Side-chain replacements in a minibinder against a tail fiber assembly protein

The target was a tail fiber assembly protein from the Enterobacter cloacae complex, or possibly one domain of it. Its site combined strands, loops and short helices, with hydrophobic patches among charged residues.

Target sequence: MKSFLDVKITSEVMITEGPYSGKKVIIFSDRNGNDWYEERKEWEAVVMVDPKTNIICAVERDVELLTIAPGMNLYEIKKASIPDNMVLGNYKFIDGCFTAIT

Starting binder, 87 residues: NERRRRMRRARELKFFVIDFFKSKGLTSDYAHRLFDFVAYFIREGEIEEGEELLKEFFSDEEAERIVSIVKEMFSLAGSPYINTDVN

Predicted structure:
């Protein structure tokens, strides 16, 4: 199970080539400094989790649809593992599993 | 249901903005990066910072319109997060 933990905006590096030369690169990184927009290329689907509560804040079957937010943990998931009745606020993500909040 | 319709509309507004960024010459990768950063500012209530970031790329009028659309997107979602409808 791939993960992208403790999302943060870590650096802005000026683009030196192409049509955006002179503009800053926006980087959402994990605790190891990996770039989300590179890491997501290999992911099937994604869940975004508030690590303080384990509450699921977003689930996206197409990772490009994720609106990434700082302070969150991201986990790769299989599309088939997403509960049929999945609604935001009704599930936690604990130890790689969707857990309904009762 | 109404919640699902509002979330679908919020998603449409997100992609309208991303498509606008692409129409101005941004690659898909950079358009998504820019969108996420602007969304972060708006989500945090840092409207002026989000607008100023957009003005680095677009006209004052375009930047103001994009901020308005992102604010509407979050209002429709009823959440600080955008999500694809599931079943």
């Amino acid at each position: 199970m791939k993960s992208f933990l403790d999302v943060k905006i870590t650096s802005e590096v000026m683009i030196t080539e192409g049509p955006y030369s002179g503009k800053k690169v926006i980087i959402f990184s994990d605790r190891n400094g990996n770039d989300w927009y590179e890491e997501r290329k290999e992911w099937e689907a994604v869940v975004m989790v508030d690590p303080k509560t384990n509450i699921i804040c977003a689930v996206e079957r197409d990772v490009e649809l994720l609106t990434i937010a700082p302070g969150m943990n991201l986990y790769e998931i299989k599309k088939a593992s997403i509960p049929d009745n999945m609604v935001l606020g009704n599930y936690k993500f604990i130890d790689g599993c969707f857990t309904a909040i009762t | 249901n109404e919640r699902r319709r509002r979330m679908r509309r919020a998603r449409e507004l997100k992609f309208f903005v991303i498509d606008f960024f692409k129409s101005k010459g941004l690659t898909s990768d950079y358009a998504h990066r820019l969108f996420d950063f602007v969304a972060y500012f708006i989500r945090e209530g840092e409207i002026e910072e989000g607008e100023e970031l957009l003005k680095e790329f677009f006209s004052d009028e375009e930047a103001e319109r994009i901020v308005s659309i992102v604010k509407e997107m979050f209002s429709l979602a009823g959440s600080p997060y955008i999500n694809t409808d599931v079943n």

All structures were computed, and every effect reported here rests on a model's rating of the interface, not on a measurement.

In the starting model, binder helix 1 lay against target Leu65 and Thr67, helix 2 crossed target Ile9, Ile26, Phe28 and Tyr37, and helix 3 reached target Lys23. The binder's C-terminal loop followed the target strand from Cys57 to Glu60. Each mutant was made from, and compared with, the incumbent, the best design up to that point.

Gly25Ser with Arg33Glu was predicted to bind worse and was dropped. Binder Arg33 had formed a salt bridge with target Asp35 and a hydrogen bond to the target's Ile26 backbone. Glutamate kept only the packing against target Tyr37, and its charge probably suited Asp35 poorly. Binder position 25 also lost its backbone hydrogen bond to target Tyr20.

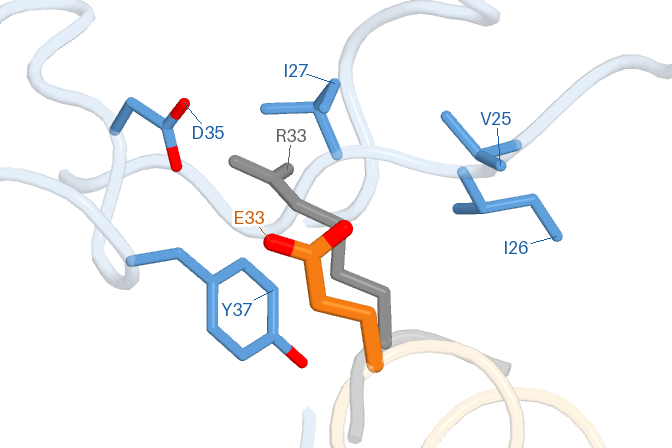
Arg33Glu, with the old side chain gray, the new one orange, and target residues including Ile26, Asp35 and Tyr37 blue. Each close-up shows one of several predicted models, with close polar atoms joined by dashes; a bond that most other predictions lack is treated as absent in the text.

Arg3Tyr and Phe37Asn together were expected to help, and this mutant became the incumbent. In binder helix 1, Tyr3 settled against target Val87 and Leu88, which arginine had only grazed. In helix 2, Asn37 gave up phenylalanine's contact with target Ile9 but stayed against target Ile26 and hydrogen-bonded to its backbone, as a small amide can. Either change could have supplied the gain.

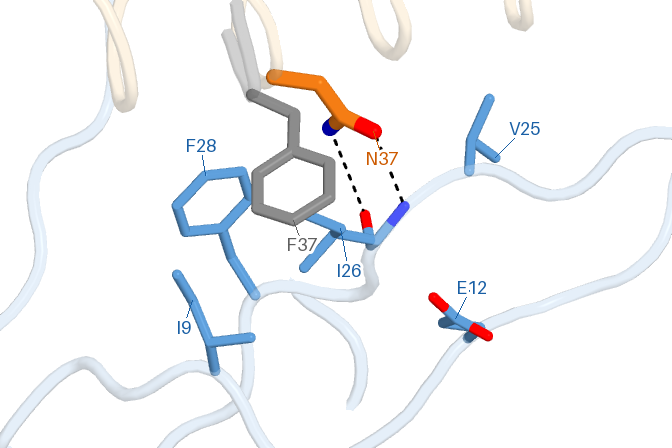
Phe37Asn beside target Ile9, Val25, Ile26 and Phe28.

Phe57Leu with Ile82Lys was expected to hurt and was set aside. In binder helix 3, the smaller leucine still met target Tyr20 and Lys23 but no longer reached Ile15. In the binder's terminal loop, Lys82 found no lasting partner where isoleucine had made glancing contacts.

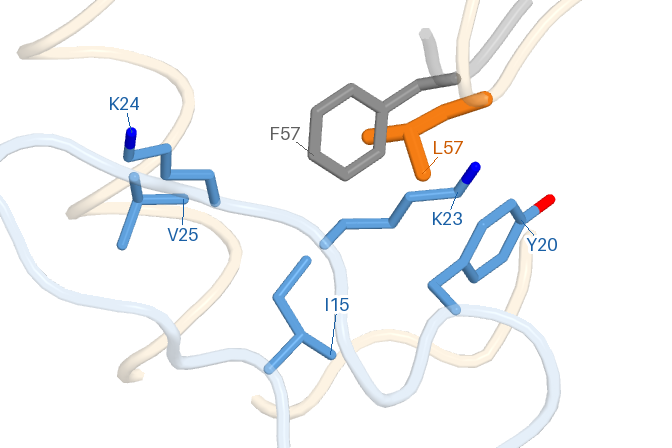
Phe57Leu near target Ile15, Tyr20 and Lys23.

The mutant carrying Arg8Leu, Tyr30Met and Asn83Ser was predicted to bind better and took over as incumbent. Binder Asn83 had touched only target Leu88 in the previous incumbent. Serine added contact with target Ala58 and a hydrogen bond to the Val59 backbone, perhaps because a shorter side chain fitted closer to the strand. Binder Met30 kept target Ile15 and exchanged Val25 for Val13, while position 8 stayed out of contact. The three contributions could not be separated.

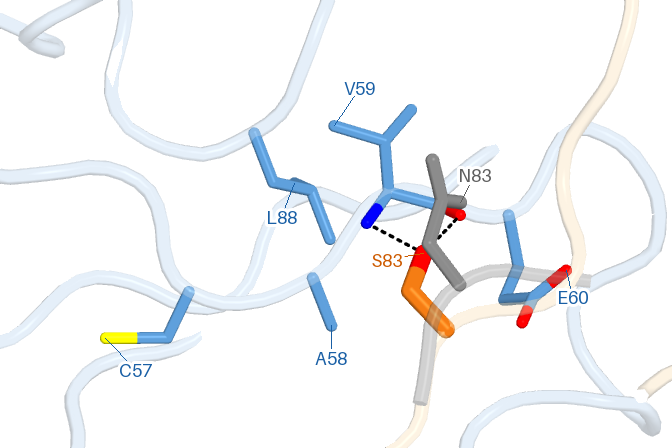
Asn83Ser beside target Ala58, Val59 and Leu88.

Phe15Leu plus Tyr40His was expected to help, and both replacements were carried forward. Binder Leu15 rested on target Leu65, and binder His40 on target Ile9 and Pro70, just as the larger residues had. The contacts did not explain the gain.

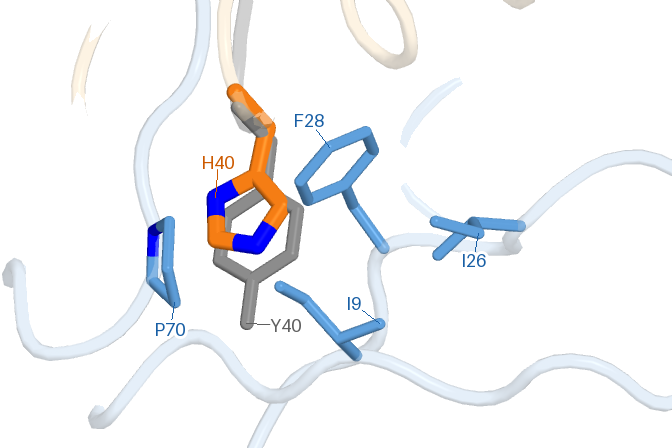
Tyr40His among target Ile9, Ile26, Phe28 and Pro70.

With Tyr81Ile and Asp85Tyr, predicted binding was far worse, and the incumbent stood. Binder Tyr81 had lain on a hydrophobic patch of target Met48, Cys57, Ala69 and Met72, and isoleucine fell short of Ala69. Binder Tyr85 reached target Ile82 and Met86, but lost aspartate's salt bridge with target Arg61 and the backbone hydrogen bond to target Glu60. Binder Ser83 also lost its hydrogen bond, suggesting a loosened loop.

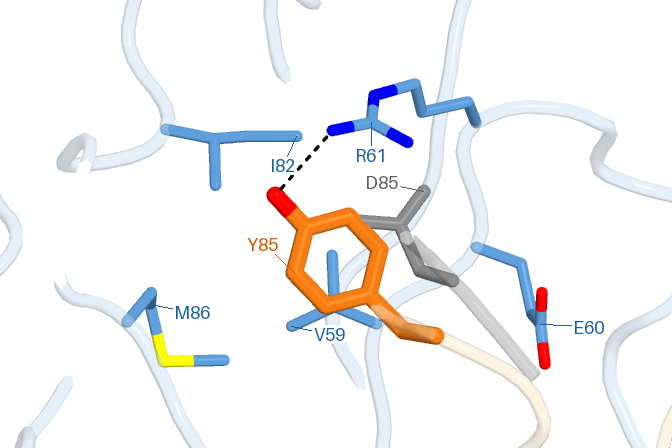
Asp85Tyr near target Glu60, Arg61, Ile82 and Met86.

Leu26Val combined with Ile82Ala was expected to hurt greatly and was discarded. Binder Val26 still lay against target Tyr20, but binder Ala82 hardly reached target Thr67, where isoleucine had packed. Hydrogen bonds from binder Tyr3, Lys24 and Asp85 also disappeared, so the shorter side chains may have shifted how the binder sat.

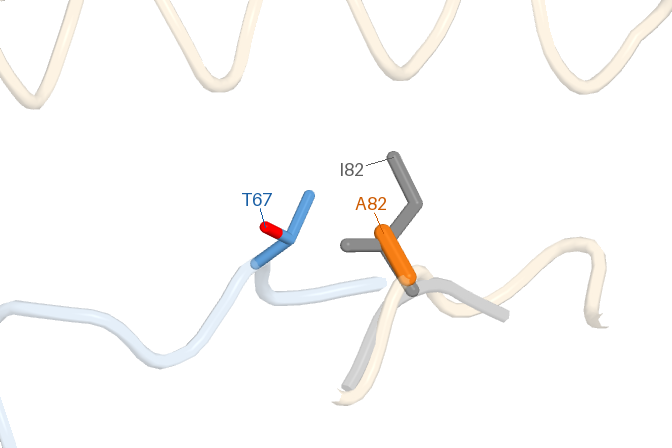
Ile82Ala next to target Thr67.

Phe41Met with Tyr81Lys was predicted to bind far worse and was not kept. Binder position 41 lost target Ile26, and position 81 lost its whole hydrophobic patch, plausibly because burying a charged amine there would be costly. Binder Asn37 also lost its hydrogen bond to the target backbone.

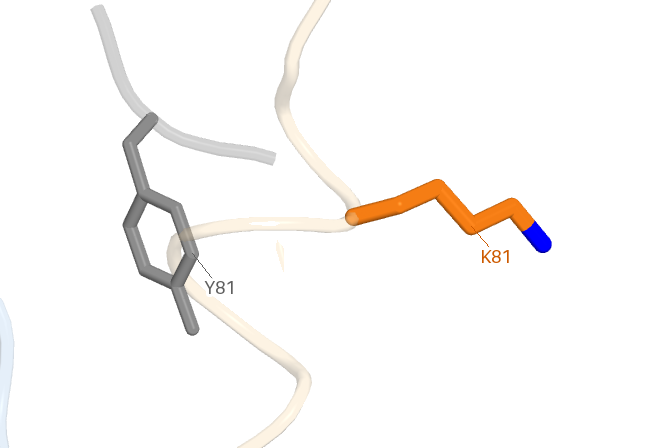
Tyr81Lys, with the old binder laid onto the new pose and no target residue near enough to draw.

Asn37Arg and Asp85Val left predicted binding about the same, so the incumbent stayed. Binder Arg37 lay against target Ile9 and Ile26 without asparagine's hydrogen bond, although binder Arg33 now bonded to the Ile26 backbone. Binder Val85 touched target Val59 and Arg61 without aspartate's polar bonds. Those bonds therefore seemed dispensable or replaceable, which cast suspicion on Tyr81Ile in its earlier pairing with Asp85Tyr.

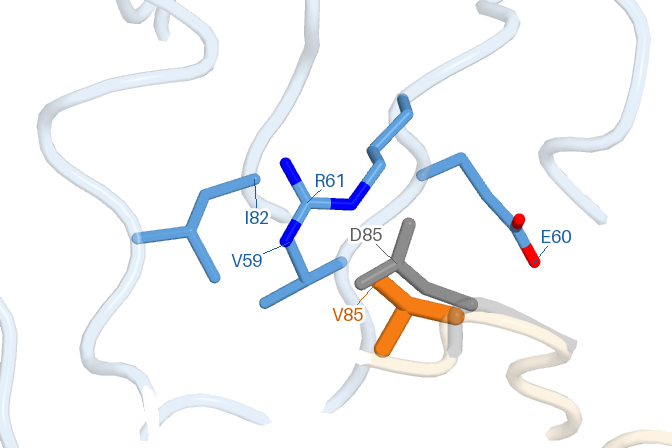
Asp85Val beside target Val59, Glu60 and Arg61.

For His32Asp with Thr84Arg, the prediction was much worse binding, and the pair was dropped. Binder His32 had leaned on target Glu64 and hydrogen-bonded to its backbone. Aspartate instead met target Tyr37 and formed a salt bridge with target Arg40. Binder Arg84 made backbone bonds to the target strand but lacked threonine's side-chain bond to Glu60. Binder Lys14 and Leu15 both lost their packing with target Leu65, and the new salt bridge apparently could not offset these losses.

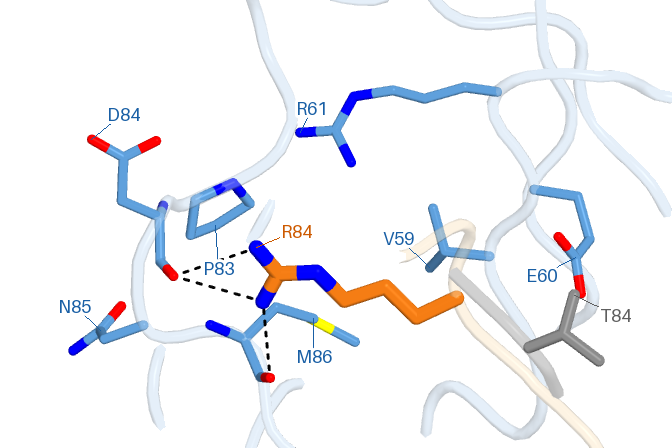
Thr84Arg near target Val59, Glu60, Arg61 and Asp84.

Tyr3Ile, Phe57Leu and Tyr81Ile were together expected to hurt severely, and none was retained. Each swapped an aromatic ring for a smaller aliphatic group. Binder Ile3 only brushed target Val87 and lost the hydrogen bond to Leu88, binder Leu57 again missed target Ile15, and binder Ile81 kept only target Met48 and Cys57. Hydrophobicity without the rings' reach seemed insufficient.

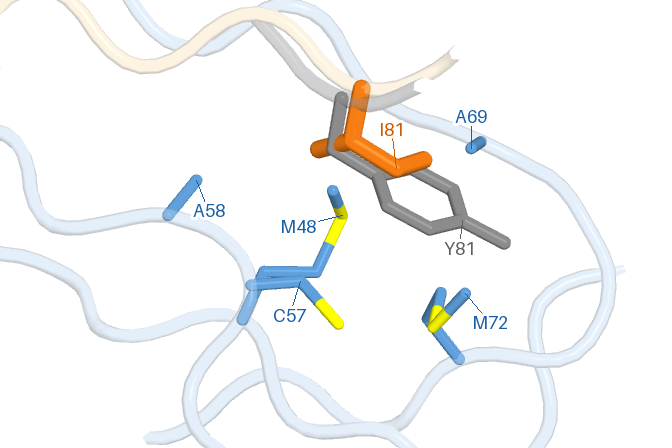
Tyr81Ile with target Met48, Cys57, Ala69 and Met72.

Ala10Ile with Ser75Ile was expected to make little difference, and the incumbent remained. These positions, in binder helices 1 and 4, had no stable target contact before or after.

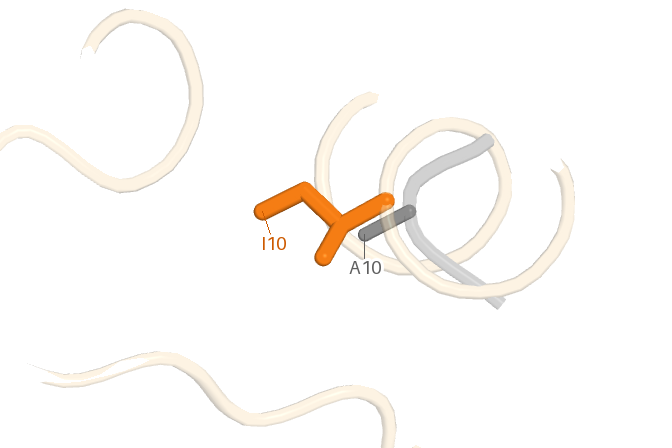
Ala10Ile, with no target residue close enough to draw.

The mutant with Ala10Ile, Val17Ile and Ser28Lys was predicted to bind about as well as the incumbent and did not displace it. Neither new isoleucine engaged the target. Binder Lys28 formed a salt bridge with target Glu64, which serine had scarcely reached, while binder Asp85 lost its packing and backbone bond with target Glu60. The added charge pair brought no net benefit.

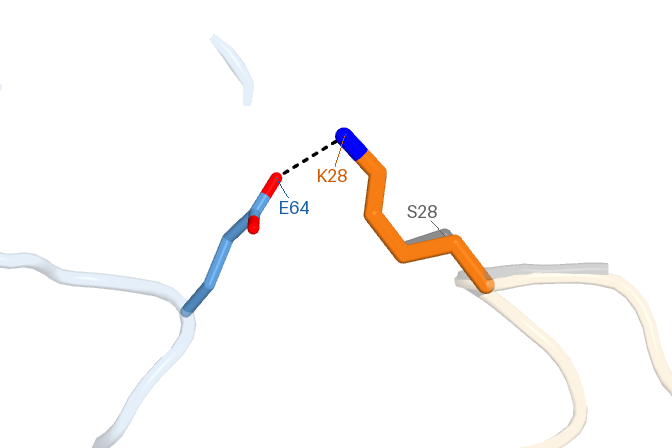
Ser28Lys next to target Glu64.

Leu15Val plus Ile82Tyr was predicted to bind far worse and was rejected. Binder Val15 made only a marginal contact with target Leu65, probably being too short to do what leucine and phenylalanine had done. Binder Tyr82 stayed on target Thr67 and added a hydrogen bond to it, though the ring's bulk may have carried its own cost.

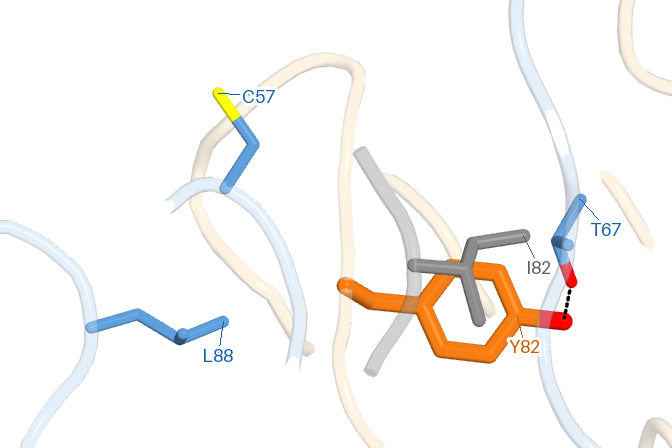
Ile82Tyr among target Cys57, Thr67 and Leu88.

Phe35Ser, Asp36Trp and His40Lys were expected to hurt badly and were abandoned. The model could not place this mutant reliably, so its contacts were unknown. In the incumbent, binder Phe35 had covered target Thr67, and binder His40 target Ile9 and Pro70. Binder Asp36 had fitted against target Phe28 and Ile68 while hydrogen-bonding to Tyr37. Tryptophan may have been too large there, but any of these helix 2 replacements could have contributed.

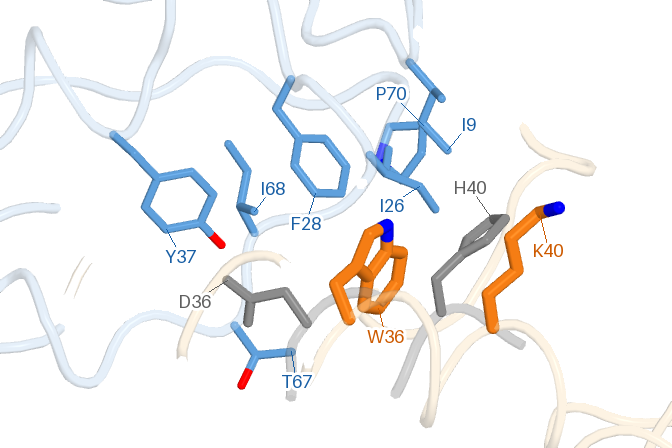
Asp36Trp and His40Lys with target Ile9, Phe28, Tyr37, Ile68 and Pro70.

Phe35His with Ile82Phe gave far worse predicted binding, leaving the incumbent in place. Both binder positions touched target Thr67 before and after, so the contacts offered no explanation.

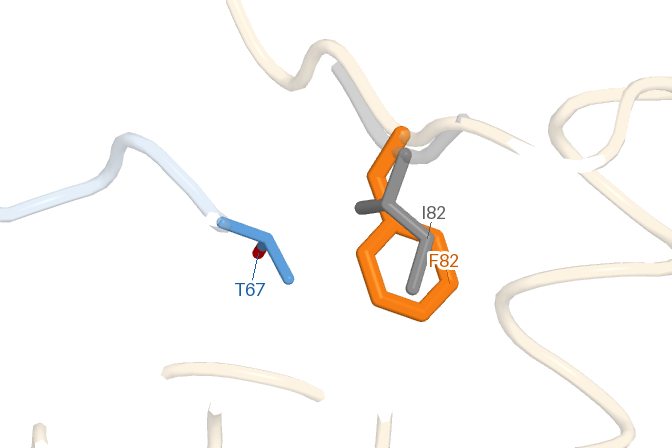
Ile82Phe beside target Thr67.

Leu26Thr, Arg33Phe and Leu53Pro were expected to hurt and were not adopted. Binder Thr26 added target Pro19 to its contact with Tyr20. Binder Phe33 spread over target Val25, Ile26, Ile27 and Tyr37 but gave up the salt bridge with Asp35. Binder Pro53 lost a faint contact with target Lys24 and, lacking a backbone amide hydrogen, may have disturbed helix 3.

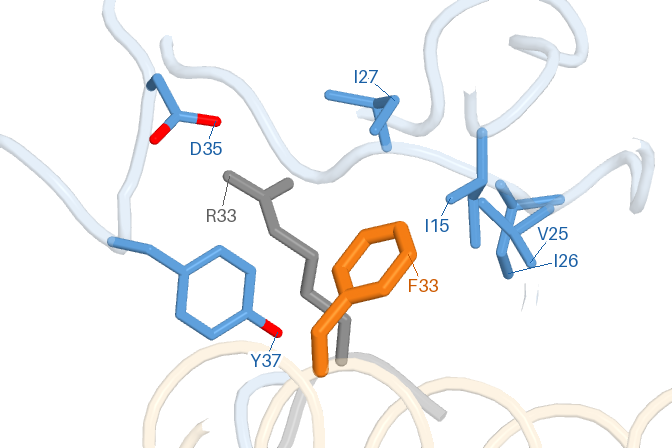
Arg33Phe among target Val25, Ile26, Ile27, Asp35 and Tyr37.

The best design overall carried Arg3Tyr, Arg8Leu, Phe15Leu, Tyr30Met, Phe37Asn, Tyr40His and Asn83Ser. It was predicted to bind far better than the start, and its interface was modelled with confidence.

Final sequence: NEYRRRMLRARELKLFVIDFFKSKGLTSDMAHRLFDNVAHFIREGEIEEGEELLKEFFSDEEAERIVSIVKEMFSLAGSPYISTDVN

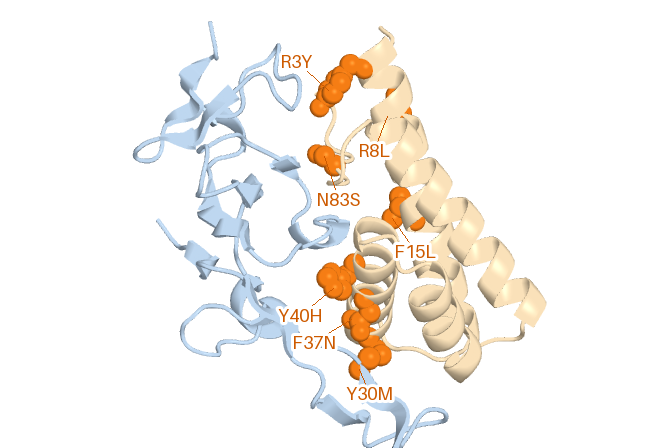
The final complex, with the target pale blue, the binder pale orange, and side chains that differ from the start as orange spheres.

The predictions favored a binder that held this target through helix 2 and the terminal loop, supported by helices 1 and 3. Because replacements always came in groups, the preferences at single positions remained inferences. In binder helix 2 they were methionine at 30, histidine at 32 and 40, phenylalanine at 35 and 41, arginine at 33 facing target Asp35, and aspartate at 36 facing target Tyr37. Asparagine suited position 37, with arginine apparently tolerated. In the binder's loop, the predictions favored Tyr81 on the patch around target Met48, isoleucine at 82, and small hydroxyl side chains at 83 and 84 along the target strand, while 85 accepted aspartate or valine. Elsewhere they favored aromatic rings at binder positions 3 and 57 and leucine at 15.

The predictions went against mutants that shortened or charged binder Tyr81, replaced Ile82, shrank Phe57 or Leu15, broke the Arg33 salt bridge, or remodelled the middle of helix 2 at several positions at once. Added isoleucines away from the interface and an extra salt bridge to target Glu64 brought no expected gain.